Substitutions in an antibody Fv against a DUF4864 domain-containing protein

The starting design was an antibody Fv set against a mostly helical patch of a DUF4864 domain-containing protein from Alphaproteobacteria. All structures and outcomes here are computational predictions, and none comes from a binding assay.

Target: MFRKLVLTVLLFLAPIAAQAETPDAADGLAFQRIIAAQIEAFRADDGPLAYSYAAPVIQRIFPSPETFMDMVKRGYRPLYRPQSFRFGESGPDDAGRPSQRVIVVGPDGMTYEALYSFERQPDGNWKINGCRLLLASGLDA

Starting design: VH: QVQLVQSGAEVKKPGSSVKVSCKASGGTFSNVVISWVRQAPGQGLEWMGGIFPMLDLTNYAQKFQGRVTITADESTSTAYMELSSLRSEDTAVYYCARLDVSDNLGIDIWGQGTMVTVSS VL: DIQMTQSPSTLSASVGDRVTITCRASRDIRNRLAWYQQKPGKAPKLLIYLASNLASGVPSRFSGSGSGTEFTLTISSLQPDDFATYYCQQTYSFKSYTFGGGTKVEIK

Predicted starting complex, target first:
């Protein structure tokens, strides 16, 4: 939130830019449900189900559930097999994408922060279009 | 039009490191894979590694694992490749190359190339 | 890493010839294959993406075919501008986007 000005509709484009969509509380709950469902799919090694939550841009670079799951196992081990996780804040990331923070304890016992970003689909549902995983300080481990 | 502009030619001594930059004009870095590809004189193209900033994901060809570091700065639309422990065999032209994930899934934009010469 | 085997390594041809270049992947890469043309001192140029689609501005005498593990680039009637080196590349596995070894097409 930041300045009061960012509220636009396309009908009045000059001088008002189209507003970036700000997630509301219902969107945050939807993000949390999607993330939890995907983590459950990882735990069950249900590649097709886990893959189904990924946005089209992710599915284009990982053209199959198998290539997607291989990437997850190799690059996102704390989310593939978390010991525990809890949800942090939701809201836009640095690029303005609707996002949800997750604090996760990985199988190595270390604490990570994951920032999931989301893309609304034409049917109104959300899909995951990004995830950044950062090692948090040892304070939370 | 998107263009990739690389840093200038370098002459390096064996054992040192080189860092090549690649700046994009027009378009975003988050929806693309930026690859680094080298070509030694008279030789073929060799994929060294790439970065997909949307997932904060970087991969390196096995041959270069441990010597190469690829990073990206989305705020400046600039990617970097650093190759350490240089040897004469690392003398090559180094290209950055862009693959737009939302388009043709082929490398349609190449930088002009950066000649790196490793000699004593 | 997925290995890409390209053949022949060198090919001598005359203007007007039909030229065929083959690329084989060590595993199924579906249609995630691109073809590039490179002339000396220049960056490569994309010719074909997703195995068979012509990139913008590429002459229709170029065509690509294949899927799975076997792929072919064809130049139906070789022109003077086509003497170059050609490379295939798989973009199926981001773990390593491997190139073929190249095919130099030389004037006879």
């Amino acid at each position: 939130m930041f300045r009061k000005l960012v509220l636009t509709v396309l009908l009045f484009l000059a001088p008002i830019a189209a507003q970036a969509e700000t997630p509301d509380a219902a969107d945050g709950l939807a993000f949390q449900r999607i993330i939890a469902a995907q983590i459950e799919a990882f735990r069950a090694d249900d590649g097709p189900l886990a893959y189904s939550y990924a946005a089209p841009v992710i599915q284009r670079i990982f053209p199959s559930p198998e290539t997607f799951m291989d990437m997850v196992k190799r690059g996102y081990r704390p989310l593939y097999r978390p010991q525990s996780f809890r949800f942090g804040e939701s809201g836009p990331d640095d690029a303005g994408r609707p996002s949800q923070r997750v604090i996760v304890v990985g199988p190595d016992g270390m604490t990570y922060e994951a920032l999931y970003s989301f893309e609304r689909q034409p049917d109104g549902n959300w899909k995951i279009n990004g995830c950044r995983l950062l090692l948090a300080s040892g304070l939370d481990a | 039009q998107v263009q990739l502009v690389q840093s200038g030619a370098e002459v390096k001594k064996p054992g040192s490191s080189v860092k090549v930059s690649c700046k994009a004009s027009g378009g975003t870095f988050s929806n693309v894979v930026i690859s680094w590809v080298r070509q030694a004189p008279g030789q073929g193209l060799e994929w060294m590694g790439g970065i997909f900033p949307m997932l904060d994901l970087t991969n390196y060809a096995q041959k270069f694992q441990g010597r190469v570091t690829i990073t990206a700065d989305e705020s400046t639309s600039t990617a970097y490749m650093e190759l350490s422990s240089l040897r004469s065999e690392d003398t090559a032209v180094y290209y950055c190359a862009r693959l737009d994930v939302s388009d043709n899934l082929g490398i349609d934009i190449w930088g002009q190339g950066t000649m790196v010469t490793v000699s004593s | 890493d997925i290995q890409m085997t390209q053949s022949p390594s060198t090919l001598s041809a005359s203007v007007g010839d039909r030229v065929t270049i083959t690329c084989r992947a060590s595993r199924d890469i579906r249609n995630r294959l691109a073809w590039y043309q490179q002339k000396p001192g220049k960056a490569p140029k994309l010719l074909i993406y997703l195995a068979s689609n012509l990139a913008s501005g590429v002459p229709s005498r170029f065509s690509g075919s294949g899927s799975g593990t076997e792929f072919t680039l064809t130049i139906s009637s070789l022109q003077p501008d086509d003497f170059a080196t050609y490379y295939c590349q798989q973009t199926y596995s981001f773990k390593s986007y491997t190139f073929g070894g190249g095919t130099k097409v030389e004037i006879k």

Numbering runs sequentially along each chain, with no antibody scheme applied. The heavy CDR-H2 loop laid Phe52, Met54, Leu55 and Leu57 across a hydrophobic surface that included target Val57, Ile58, Ile61, Phe62 and Met71. CDR-H3 met target Arg60, while the light chain lay over target Pro63 and Thr67 and reached Arg74. Each mutant was built on, and compared with, the best design so far, called the reference.

1. The first mutant combined heavy Phe52Tyr with light Ser52Asp. The phenylalanine had packed on target Ile61, while the serine, in CDR-L2, had no steady contact. It scored above the starting design and became the reference. Tyrosine kept the ring against Ile61 and aspartate stayed off the target, so the contacts did not explain the gain.

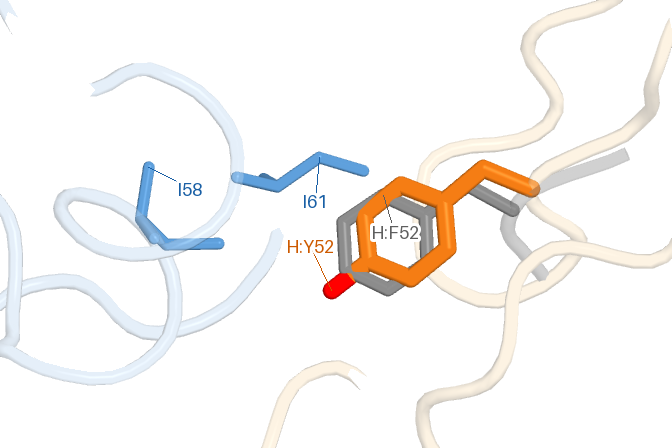
Heavy Phe52Tyr near target Ile58 and Ile61, with the old side chain gray, the new one orange and target residues blue. Throughout, dashed lines are the polar contacts of just the one model drawn; the discussion ignores those that don't recur across predictions.

2. Heavy Tyr52Gln came with light Tyr97Asn in CDR-L3. The heavy tyrosine had rested on target Ile61, which the light one only grazed. This pair scored far below the reference, and no reliable pose emerged. Replacing both rings with polar amides probably left Ile61 poorly covered.

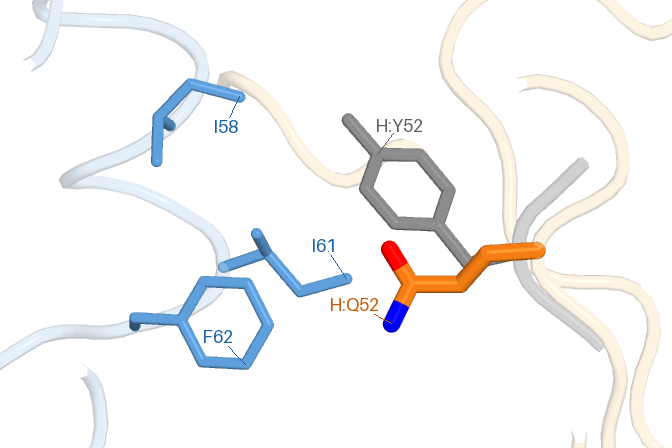
Heavy Tyr52Gln, overlaid on the earlier design's pose, with target Ile58, Ile61 and Phe62.

3. Next came heavy Ser102Gly and light Tyr92Phe. The serine, in CDR-H3, had brushed target Arg60; the tyrosine, in CDR-L3, had packed on target Pro63 and Thr67 and hydrogen-bonded to Ser64. The mutant scored below the reference. Phenylalanine kept the packing but had no hydroxyl for Ser64, a plausible cost. Glycine still brushed Arg60, though it may have loosened its loop.

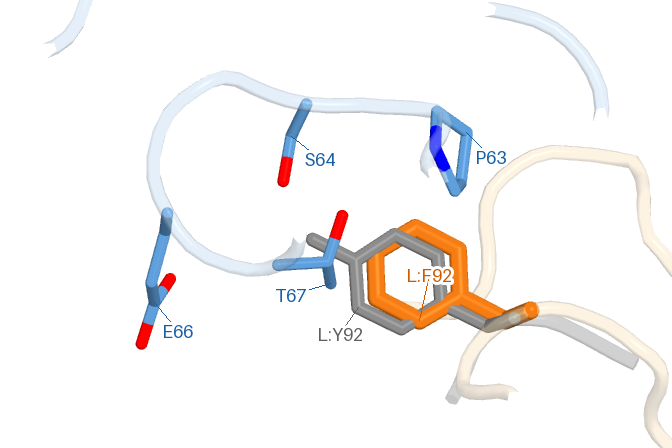
Light Tyr92Phe with target Pro63, Ser64, Glu66 and Thr67.

4. Heavy Leu57Trp and light Lys95Trp introduced two bulky rings. The leucine had packed on target Phe62 and Met71, and the lysine, in CDR-L3, had sat near the like-charged target Arg74. Together they scored below the reference. Heavy Trp57 added target Ile58, Ile61 and a hydrogen bond to Tyr76, and light Trp95 lay on target Met71 and Arg74. However, heavy Leu55 lost its hold on Ile58, Phe62 and Tyr76, suggesting that the extra bulk displaced a well-seated neighbor.

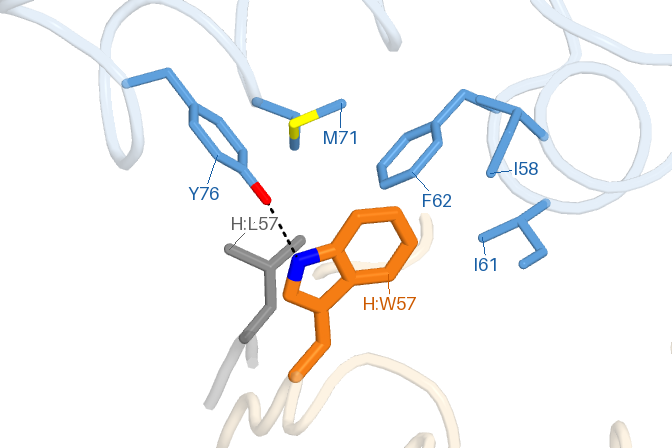
Heavy Leu57Trp with target Ile58, Ile61, Phe62, Met71 and Tyr76.

5. Heavy Asn104Asp in CDR-H3 was paired with light Ser93Asp in CDR-L3. The asparagine had just reached target Arg60, and the serine had no lasting contact. Scoring above the reference, this mutant replaced it. Neither aspartate touched the target steadily, but contacts shifted elsewhere. Heavy Met54 gained target Arg97, heavy Leu55 gained target Cys131, and heavy framework Glu74 formed a salt bridge with target Arg132, while heavy Asp103 and Leu105 let go of Arg60. The benefit may have come indirectly, from closer seating against the target's strands.

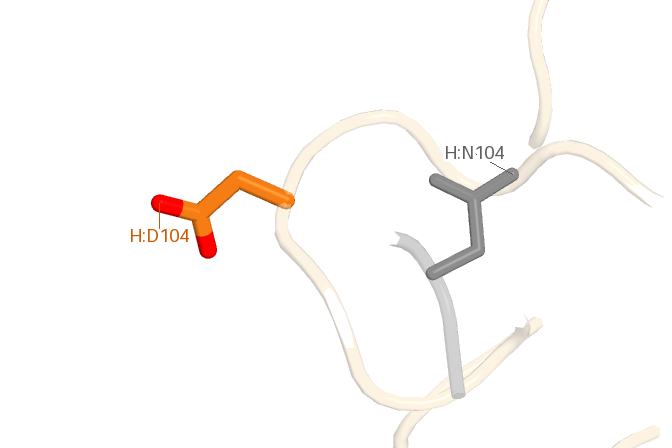
Heavy Asn104Asp, with the old binder overlaid on the new pose and no target residue near enough to draw.

6. Heavy Tyr52Phe was tried with light Lys95Leu. By now the tyrosine packed on target Ile61 and Phe62, and the lysine formed a salt bridge with target Asp70 while lying against Arg74. The result scored far below the reference. Leucine made no steady contact, and phenylalanine kept only Ile61. Heavy Val33, heavy Leu57 and light Arg30 also lost contacts, although Leu57 picked up target Tyr76. Since position 52 remained aromatic, the missing salt bridge was the likelier cause.

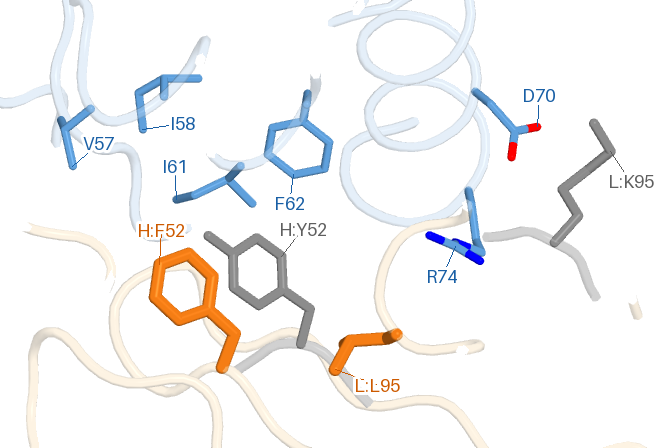
Heavy Tyr52Phe and light Lys95Leu with target Val57, Ile58, Ile61, Phe62, Asp70 and Arg74.

7. Light Arg30Gln and light Phe94Tyr changed CDR-L1 and CDR-L3. The arginine had hydrogen-bonded to the backbone of target Pro63, and the phenylalanine had packed on target Phe62. They scored below the reference. Glutamine hardly reached Pro63, while tyrosine added packing on target Met71 and hydrogen bonds to its backbone and to Asp70. CDR-H3 regained Arg60, but heavy Val33 left target Ile61 and light Tyr92 stopped packing on target Ser64. The new bonds may have come at the price of a poorer overall fit.

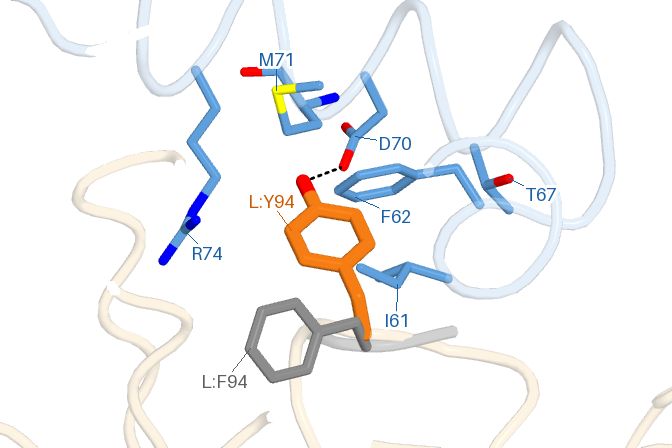
Light Phe94Tyr with target Ile61, Phe62, Thr67, Asp70, Met71 and Arg74.

8. Heavy Leu57Thr went in with light Arg32Lys. The leucine had covered target Phe62 and Met71; the arginine, in CDR-L1, had bonded to the backbone of target Arg60 and lain against Pro63. This mutant scored far below the reference and could not be placed with confidence. Threonine offers less hydrophobic surface, and lysine keeps the charge without arginine's flat, hydrogen-bonding head, so either could have been responsible.

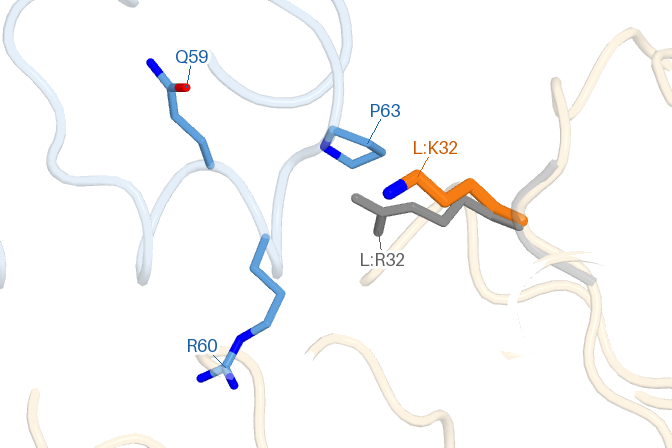
Light Arg32Lys, overlaid on the earlier design's pose, with target Gln59, Arg60 and Pro63.

9. Heavy Val33Ala in CDR-H1 accompanied heavy Asp103Asn in CDR-H3. The valine had packed on target Ile61, and the aspartate had no steady partner. The combination scored below the reference. Alanine only skimmed Ile61, asparagine brushed target Arg60, and light Tyr92 again lost its packing on target Ser64. Thinner cover over Ile61 was a reasonable explanation, although the lost charge may also have mattered.

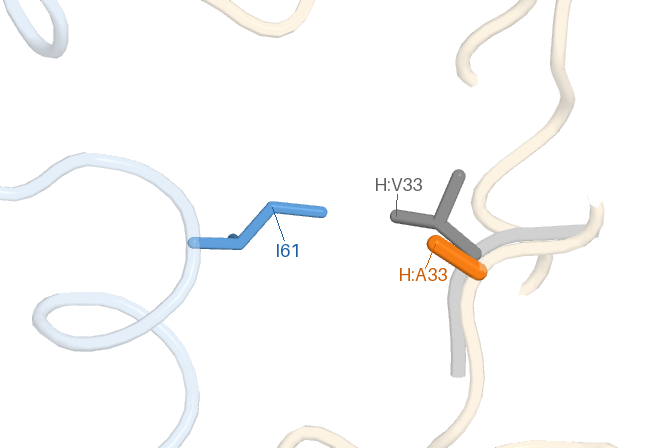
Heavy Val33Ala beside target Ile61.

10. Heavy Leu55His and heavy Leu57Val both altered CDR-H2. Leu55 had packed on target Ile58, Phe62, Gly130 and Cys131, with its backbone bonded to Tyr76, while Leu57 had touched target Phe62 and Met71. The mutant scored far below the reference. Histidine added a hydrogen bond to Tyr76 and valine kept Met71, but neither reached Phe62. Heavy Met54 also left target Arg97, while light Arg32 gained packing on target Arg60. A polar bond was apparently poor compensation for uncovering Phe62.

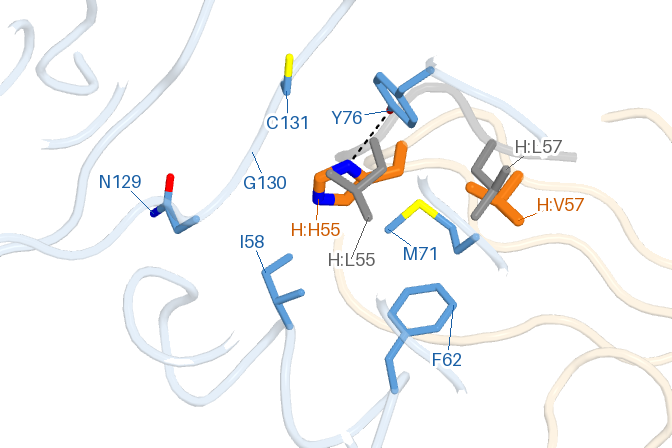
Heavy Leu55His and Leu57Val with target Ile58, Phe62, Met71, Tyr76, Asn129, Gly130 and Cys131.

11. Heavy Tyr52Phe returned, this time with light Arg30Leu. The tyrosine had rested on target Ile61 and Phe62, and the arginine had bonded to the backbone of target Pro63. This version scored above the reference and took its place. Phenylalanine now spanned target Val57, Ile58, Ile61 and Phe62, while leucine only grazed Pro63. Heavy Asp100 gained packing on Ile61, and light Tyr92 bonded to target Glu66. Fuller hydrophobic packing may have helped, though it depended on context, as mutant 6 had shown. The arginine's bond was evidently dispensable.

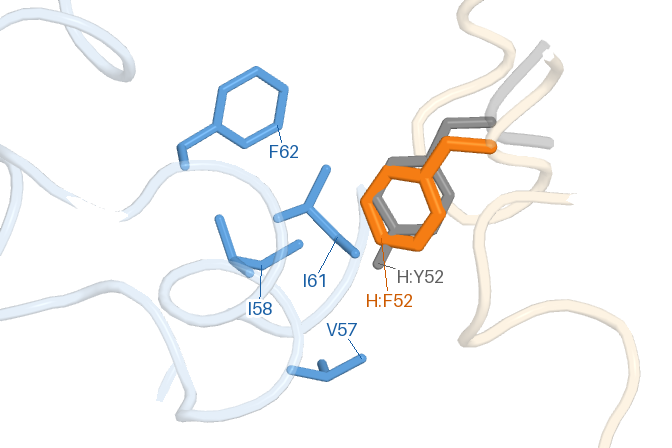
Heavy Tyr52Phe with target Val57, Ile58, Ile61 and Phe62.

12. Light Arg32Tyr was combined with light Tyr97Phe. The arginine had held the backbone of target Arg60 and packed on Pro63, while the tyrosine had only light contact with target Ile61. The pair scored far below the reference, with no dependable pose. Losing the arginine's backbone bond seemed the likelier reason, though the other substitution could not be cleared.

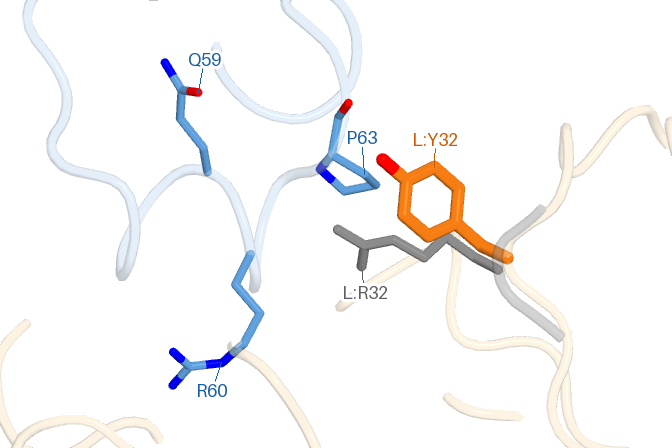
Light Arg32Tyr, overlaid on the earlier design's pose, with target Gln59, Arg60 and Pro63.

13. Heavy Ser30Asp in CDR-H1 came with heavy Leu57Met. The serine had hydrogen-bonded to target Arg97, and the leucine had packed on target Phe62. Far below the reference was where this one scored, and its placement was uncertain. Aspartate beside an arginine and methionine for leucine both looked chemically reasonable, and without a trustworthy pose the cause remained unclear.

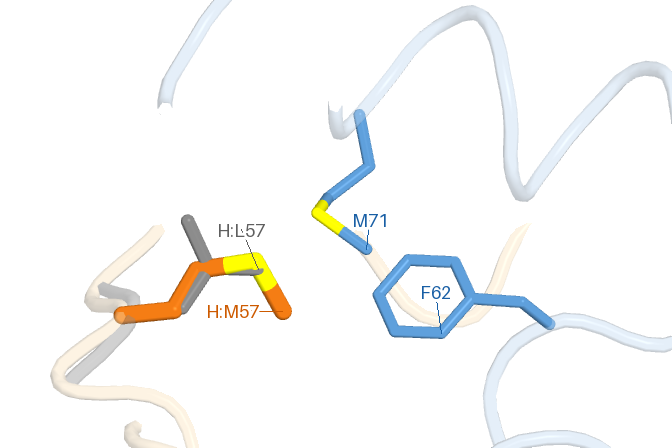
Heavy Leu57Met, overlaid on the earlier design's pose, with target Phe62 and Met71.

14. Heavy Phe52Val was paired with light Arg32Ile. The ring had covered target Val57, Ile58, Ile61 and Phe62, and the arginine had engaged the target Arg60 backbone and Pro63. The mutant scored far below the reference. Valine retained only Ile61, and isoleucine only Pro63. Heavy Met54 and Leu55 lost target Cys131, and Leu55 also lost target Met71, although the backbone of heavy Pro53 bonded to target Arg132. Hydrophobicity alone probably could not replace the ring's breadth or the arginine's bond.

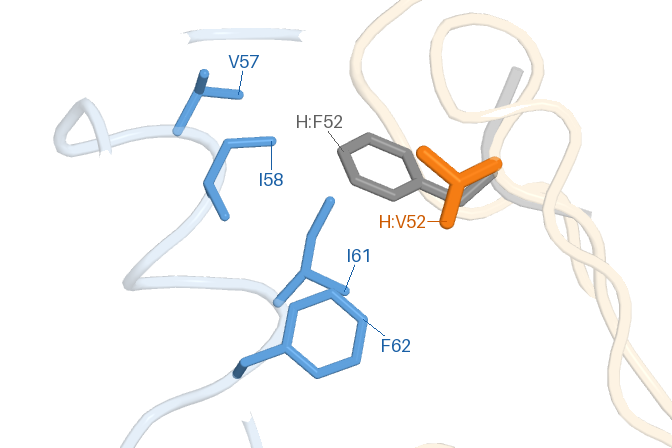
Heavy Phe52Val with target Val57, Ile58, Ile61 and Phe62.

The best design overall was mutant 11, which scored far above the start and had a confidently predicted interface. It carried heavy Asn104Asp and light Arg30Leu, Ser52Asp and Ser93Asp, with heavy position 52 back at phenylalanine.

Final design: VH: QVQLVQSGAEVKKPGSSVKVSCKASGGTFSNVVISWVRQAPGQGLEWMGGIFPMLDLTNYAQKFQGRVTITADESTSTAYMELSSLRSEDTAVYYCARLDVSDDLGIDIWGQGTMVTVSS VL: DIQMTQSPSTLSASVGDRVTITCRASRDILNRLAWYQQKPGKAPKLLIYLADNLASGVPSRFSGSGSGTEFTLTISSLQPDDFATYYCQQTYDFKSYTFGGGTKVEIK

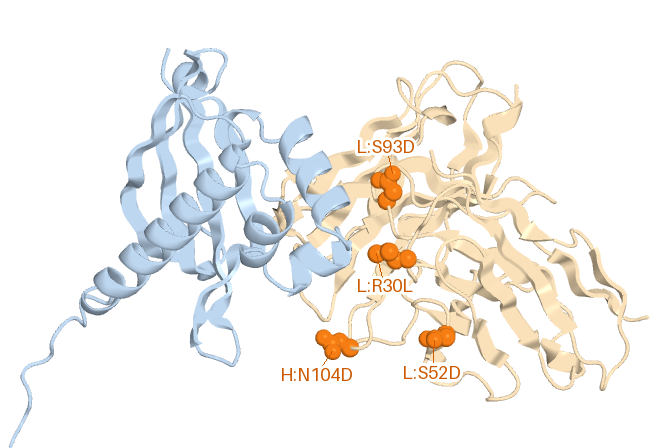
The whole final complex, with the target pale blue, the binder pale orange and side chains that differ from the start as orange spheres.

Substitutions always came in pairs, so preferences at single positions remain inferences. The predictions favored close hydrophobic cover of target Ile58, Ile61 and Phe62: an aromatic ring at heavy 52, leucines at heavy 55 and 57, valine at heavy 33 and phenylalanine at light 94. Heavy Met54 extended this to the strands, pairing backbone to backbone with target Cys131.

Around that core, they favored arginine at light 32 for the target Arg60 backbone, tyrosine at light 92 for target Ser64 and Glu66, and lysine at light 95 for target Asp70. The final model also had salt bridges from heavy Asp100 to target Arg60 and from light Arg27 to target Glu66, neither tested by substitution. Added aspartates were accommodated at positions with little or no target contact.

The predictions argued against shrinking the core side chains, making them polar, crowding them with tryptophan or replacing light Arg32. Even conservative substitutions at heavy 57 and light 32 appeared only in mutants that scored far below the reference, and new hydrogen bonds did not pay when existing packing was lost.